How does a small binder grip a surface where acidic side chains sit right beside greasy ones, and where part of the site is the very end of the chain? That is the problem this patch of the bacterial RNA-binding protein KhpA poses for a nanobody. All the structures and changes in binding below come from computation, and none has been measured.

The target: MPETMTGELVEYLAKVLVDHPEAVSVTEEVHGDRVTVHLTVHEDDYGKVIGKGGRIATSLRTLAKVAAVREDVRVNVEIGH

The starting nanobody: QVQLVESGGGLVQAGGSLRLSCAASGITISGYSMAWYRQDPGKQRALVARILRYESTVYDDSVKGRFTISRDNAKNTVHLQMNSLKPEDTAVYYCNAATFFTGDNYWGQGTQVTVSS

Predicted complex (target, then binder):
């Protein structure tokens, strides 16, 4: 279970977007007010999370930044498979 | 009924220390992001320190190295150890408890900290 509200949001959204929600993994590195959220998805789902022209990933990162304000952190989301 | 009760504020000389306590009832804080905010007259509340549910901490730059936030989930309490106090630390300090999925956002009534020169 993610520690941050941003991590919880990213996990929730990723599971909705993919065909293999059981392979969705979110891990977090918290250093002061900076958080790196590592989203990992099944290799067949990577394109679904990135989206055409990176549009899905951009939207996900925008929402993650808004959620991060609630916990007074600055967030970076890294997406992989 | 959820209640957060702050204590430990007061008047202290510059360079001194205070320990703020926040006692929670009606919730179990172990699942909550807990924080101390400060408020100056006519201003919005500003973060001082936050402790996440797995004890990762976030501090405002002005208090780093001087203040320490901690949680005791067994006693359902959060503390702010305030060392090397400065007159600019004078404010009302509020305890906050928040979650994401349930949308909880609870506040205490605040405790006054006054640091004299």
């Amino acid at each position: 279970m993610p520690e941050t509200m941003t991590g919880e949001l990213v996990e929730y959204l990723a599971k909705v977007l993919v065909d293999h929600p059981e392979a969705v993994s979110v891990t977090e590195e918290v250093h002061g007010d900076r958080v790196t959220v590592h989203l990992t998805v099944h290799e067949d789902d990577y394109g679904k999370v990135i989206g055409k022209g990176g549009r899905i990933a951009t939207s996900l990162r925008t929402l993650a930044k808004v959620a991060a304000v609630r916990e007074d952190v600055r967030v970076n989301v890294e997406i992989g498979h | 009924q959820v209640q957060l009760v702050e204590s430990g504020g007061g008047l202290v000389q510059a360079g001194g220390s205070l320990r703020l306590s926040c006692a929670a009832s009606g919730i179990t804080i172990s699942g909550y992001s807990m924080a101390w905010y400060r408020q100056d007259p006519g201003k919005q509340r500003a973060l001082v320190a936050r402790i996440l549910r797995y004890e990762s901490t976030v501090y405002d730059d002005s208090v780093k190295g001087r203040f320490t936030i901690s949680r005791d989930n067994a006693k359902n309490t959060v503390h702010l150890q305030m060392n090397s106090l400065k007159p600019e630390d004078t404010a009302v300090y509020y305890c906050n408890a928040a979650t994401f999925f349930t949308g909880d956002n609870y506040w205490g009534q605040g405790t006054q900290v006054t640091v004299s020169s």

Numbering runs sequentially along each chain, without an antibody scheme. In the starting model, the binder's CDR2 lies along the target's N-terminus, CDR3 meets the helix carrying target M5, E8, L9 and Y12, and several binder residues gather around target R70, E71 and D72. Each trial mutates the working design, meaning the best nanobody so far, and is judged against it.

Trial 1 is R53->K in CDR2. The arginine rests on target M1 and E3, hydrogen bonds to the P2 backbone and forms a salt bridge with E8. The modeled complex suggests that this mutation tightens binding, and it joins the working design. Lysine keeps everything but the M1 contact, while binder R50 loses a hydrogen bond to the target R70 backbone. The smaller cation may fit more comfortably, but the contacts don't explain the gain.

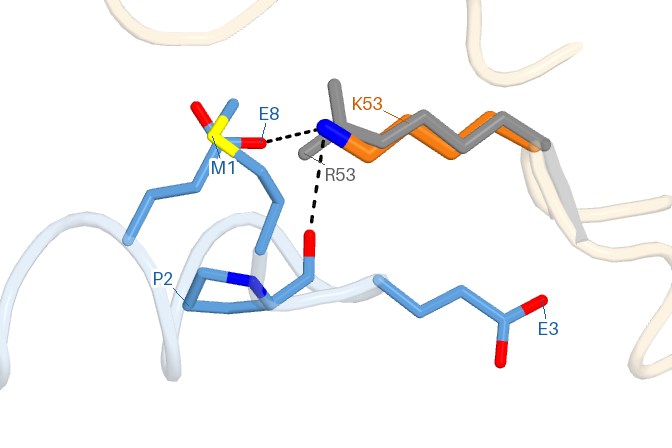
R53->K, with the old side chain gray, the new one orange, and target M1, P2, E3 and E8 blue. Throughout, dashed lines are the polar contacts of just the one model drawn; the text follows the consensus of the predictions, so the two can differ.

Trial 2 is R50->Q, at a CDR2 arginine that lies against target E71 and pairs with D72. Predicted engagement of the target wanes sharply, and the variant has no reliable pose. Glutamine can hydrogen bond but is shorter and neutral, so the likely cost is the salt bridge.

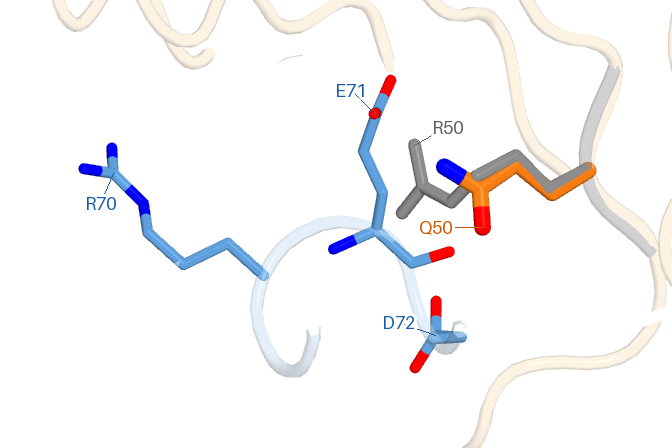
R50->Q laid onto the earlier pose, beside target R70, E71 and D72.

Trial 3 combines F100->Y and F101->W in CDR3. The first ring touches target M5 and L9, the second E8 and Y12. Predicted affinity worsens greatly, and no dependable complex emerges. An added hydroxyl or a larger ring may crowd this helix face, and either mutation could be responsible.

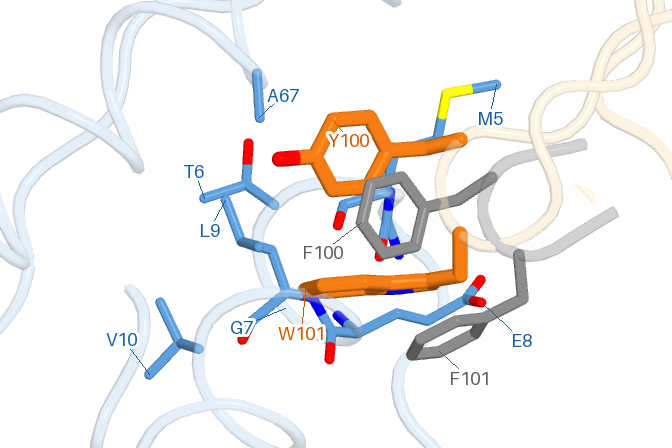
F100->Y and F101->W on the earlier pose, near target M5, E8 and L9.

Trial 4 pairs E55->G in CDR2 with F100->L. The glutamate hydrogen bonds through its backbone to target E3, and the phenylalanine sits on target M5 and L9. Against the working design, the prediction comes out better, so both mutations carry forward. The new residues make the same contacts as the old. Glycine may relieve repulsion from E3, and leucine may fit the aliphatic patch more easily, but the trial cannot divide the credit.

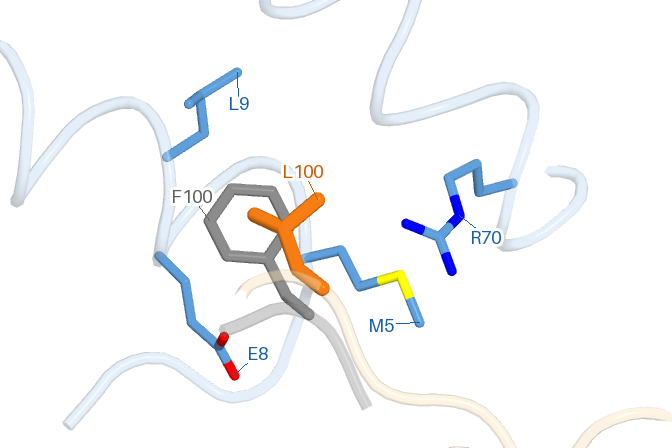
F100->L with target M5, E8, L9 and R70.

Trial 5 makes A98->Y and L100->E in CDR3. The alanine only grazes target M5, while the leucine covers M5 and L9. Together these changes greatly decrease the binder's predicted affinity, leaving its placement uncertain. A carboxylate on a hydrophobic patch is plausibly costly, and tyrosine may also lack room.

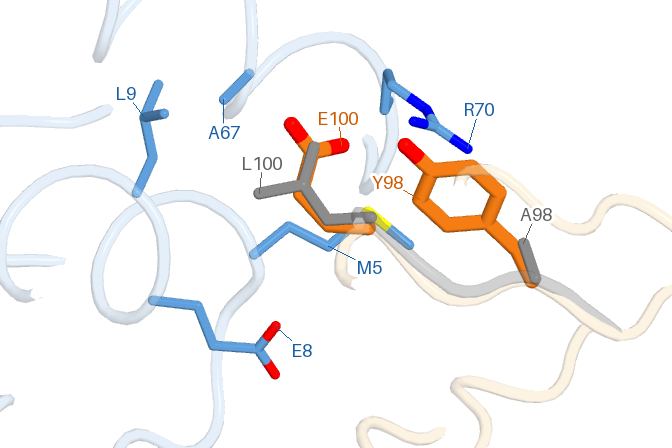
A98->Y and L100->E on the earlier pose, near target M5, L9 and R70.

Trial 6 tries L52->Y and L100->K. L52, in CDR2, lies against target E3 and E71, and L100 against target M5 and L9. Modeling suggests much looser binding, with no trustworthy pose to inspect. Tyrosine may be too bulky between the glutamates, or lysine may put its charge on a nonpolar part of this otherwise acidic site.

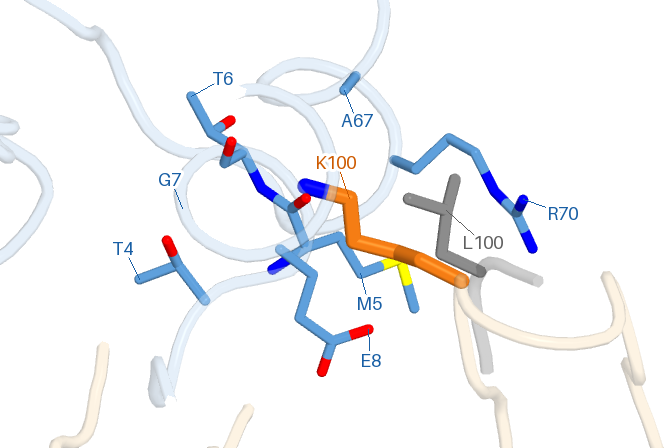
L100->K on the earlier pose, near target M5, E8 and R70.

Trial 7 brings Y54->Q in CDR2 together with A98->S. The tyrosine rests on target M1 and E3 and hydrogen bonds with both residues, while the alanine just brushes target M5. Predicted engagement wanes. Glutamine preserves the hydrogen bonds and the E3 contact but no longer packs against M1, and serine only skims target M5 and R70. The missing ring is a reasonable suspect, though serine may contribute.

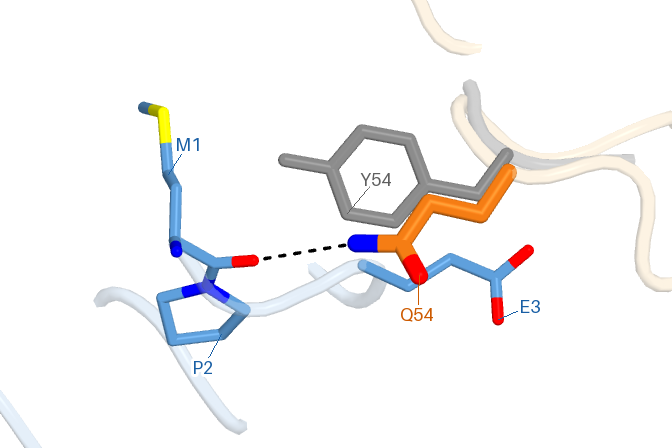
Y54->Q with target M1, P2 and E3.

Trial 8 is G55->D, where the glycine backbone hydrogen bonds to target E3. Computed affinity worsens. Aspartate keeps that bond, but binder Y54 loses its bond to the target M1 backbone. An acid next to E3 may unsettle the loop, which would also fit the gain in trial 4, when glutamate left this position.

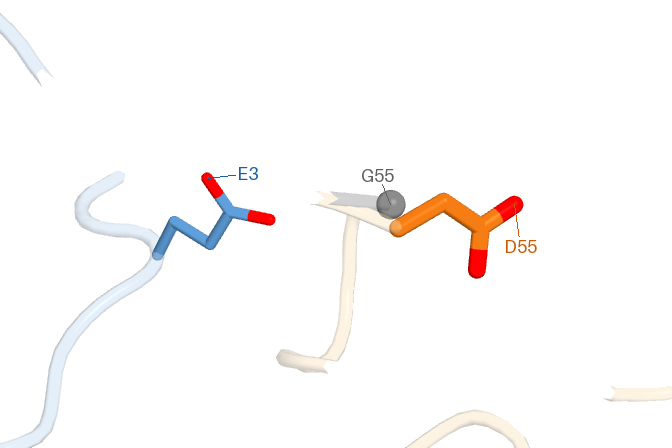
G55->D beside target E3.

Trial 9 combines L52->D and V58->T in CDR2. The leucine contacts target E3 and E71, and the valine target D33. Compared with the working design, the prediction is far worse and gives no settled pose. Placing an aspartate between two glutamates probably causes repulsion, although the threonine's share is unknown.

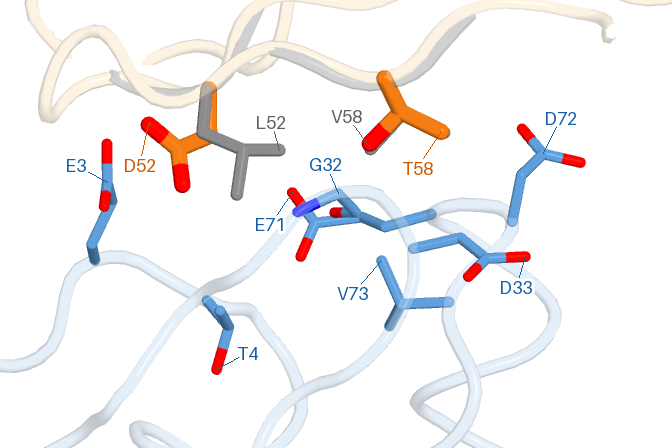
L52->D and V58->T on the earlier pose, near target E3, D33 and E71.

Trial 10 is K53->S. The lysine bridges to target E8, leans on E3 and hydrogen bonds to the P2 backbone. This change sharply decreases the binder's predicted affinity, and the model cannot place it reliably. Serine has neither the reach nor the charge that lysine and arginine share, which points to the E8 salt bridge as important.

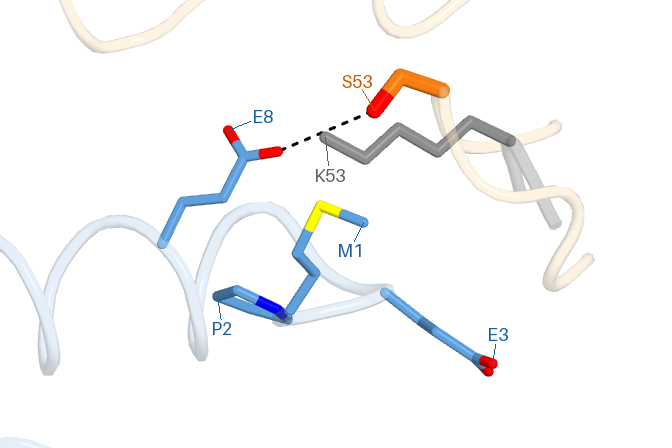
K53->S on the earlier pose, with target M1, P2, E3 and E8.

Trial 11 joins S33->G in CDR1 with K53->V. The serine touches and hydrogen bonds to target E71, while the lysine holds target P2, E3 and E8. The model suggests far looser binding and offers no convincing arrangement. Losing the cation could be enough, given trial 10, so this says little about S33 itself.

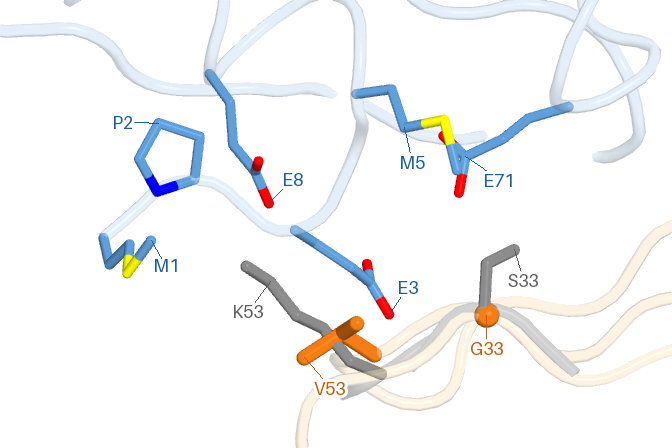
S33->G and K53->V on the earlier pose, near target E3, E8 and E71.

Trial 12 makes S56->F in CDR2 and L100->I. The serine hydrogen bonds to target E3 through both backbone and side chain and touches V30, and the leucine meets target M5 and L9. Predicted engagement falls steeply, with the pose left unresolved. Phenylalanine replaces a bonding hydroxyl with bulk, while isoleucine moves a branch next to the backbone. Either could spoil the fit.

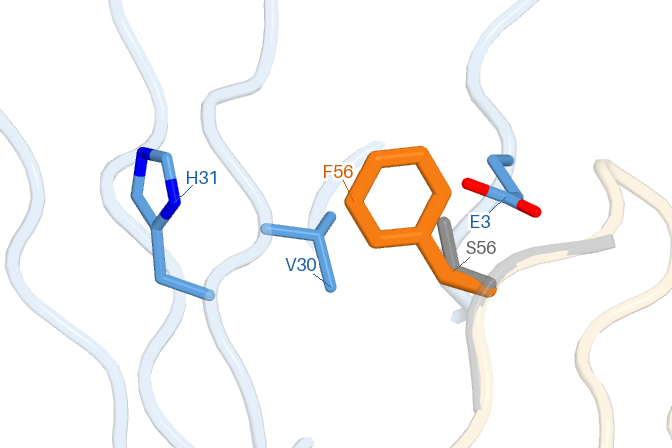
S56->F on the earlier pose, with target E3, V30 and H31.

Trial 13 is F101->N, at a ring that now spans target E8, L9 and Y12. Expected affinity worsens greatly. Asparagine finds no lasting contact, and two hydrogen bonds disappear elsewhere, from binder Y54 to target M1 and from binder T99 to target R70. The ring seems both to cover the helix and to steady the rest of the interface.

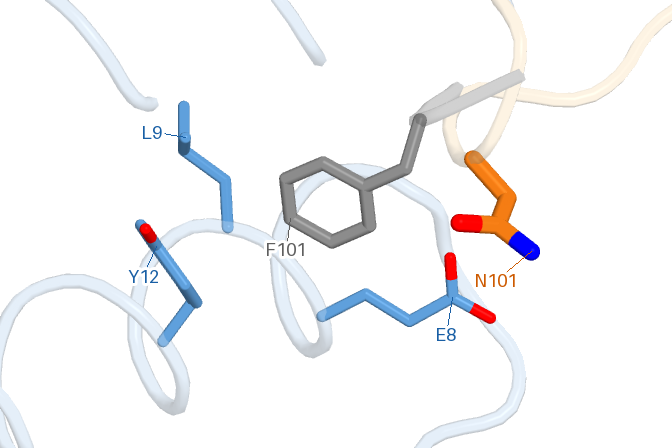
F101->N with target E8, L9 and Y12.

Trial 14 is S56->T, at the serine that bonds to target E3 and touches V30. Relative to the working design, the prediction is worse. Threonine reproduces those contacts, yet binder L52 comes off target E71 and binder Y54 loses its hydrogen bond to target M1. The extra methyl probably nudges CDR2, so a conservative mutation can cost its neighbors their contacts.

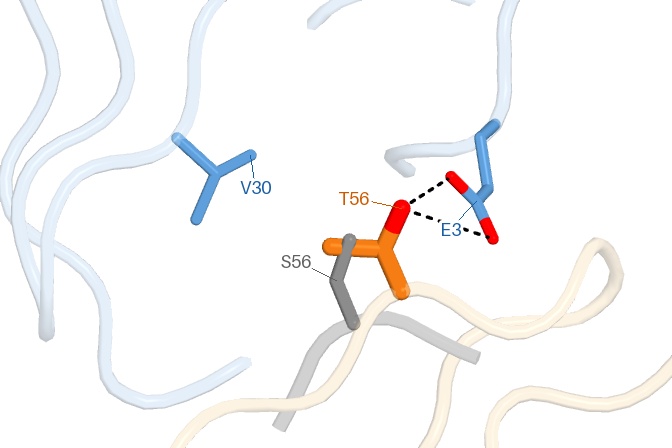
S56->T with target E3 and V30.

Trial 15 pairs L52->P with L100->V, replacing the leucine on target E3 and E71 and the one on target M5 and L9. The two changes greatly decrease predicted affinity, and no clear binding mode remains. Proline may distort the CDR2 backbone, and valine may be too short for its patch, but the effects cannot be separated.

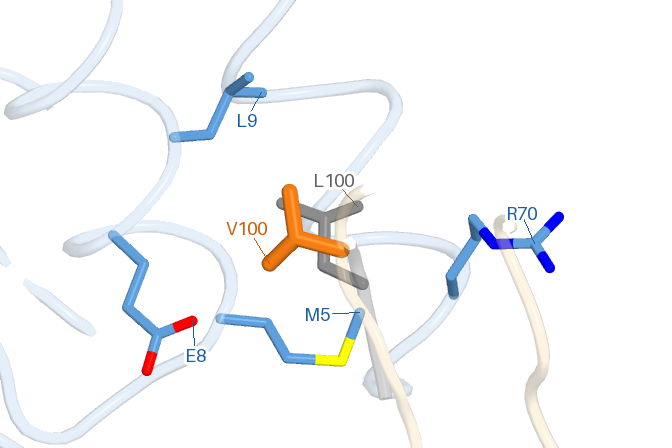
L100->V on the earlier pose, with target M5, E8, L9 and R70.

Trial 16 is Y54->D, at the tyrosine that lies over target M1 and E3 and hydrogen bonds with both. Modeling suggests that binding loosens greatly, with no credible pose. Aspartate removes the ring, as glutamine does in trial 7, and also brings a negative charge toward E3, which may explain the larger penalty.

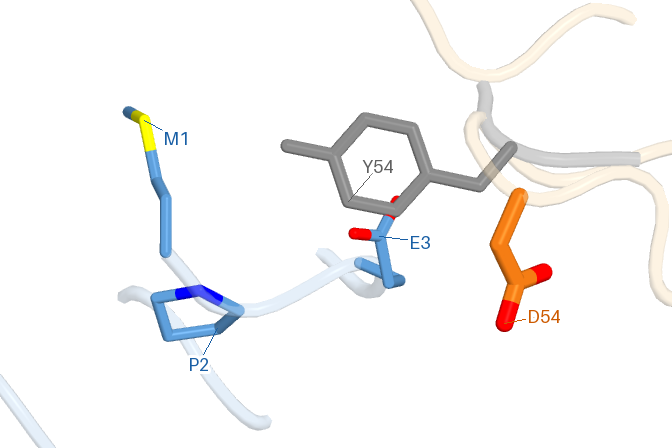
Y54->D on the earlier pose, with target M1, P2 and E3.

The best design overall is the one from trial 4, carrying R53->K, E55->G and F100->L. It is predicted to bind far better than the starting nanobody, and its interface is modeled with confidence.

Its sequence: QVQLVESGGGLVQAGGSLRLSCAASGITISGYSMAWYRQDPGKQRALVARILKYGSTVYDDSVKGRFTISRDNAKNTVHLQMNSLKPEDTAVYYCNAATLFTGDNYWGQGTQVTVSS

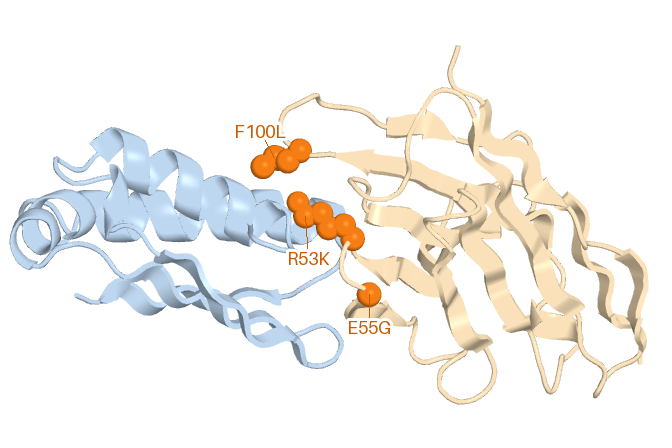
The whole final complex, with the target pale blue, the binder pale orange and the side chains that differ from the start as orange spheres.

For this target, the predictions favor positive charge placed where it has a partner, with binder R50 at target D72 and binder K53 at target E8. On the helix they favor hydrophobic side chains, with binder L100 over target M5 and L9 and binder F101 reaching target Y12. Along the N-terminus they favor an aromatic ring at binder position 54, glycine at 55 and a small hydroxyl at 56, all with backbones that hydrogen bond to target E3. Binder L52 fills the space between target E3 and E71. The preferences at 52 and 100 are less certain, because those positions only ever change alongside another.

The same predictions argue against acids at binder positions 54 and 55, and probably 52, against short neutral replacements at 50 or 53, and against a small polar residue at 101. Extra bulk at 56 also looks costly, and charge of either sign at 100 is suspect, since even an acidic site has nonpolar patches that need a nonpolar partner.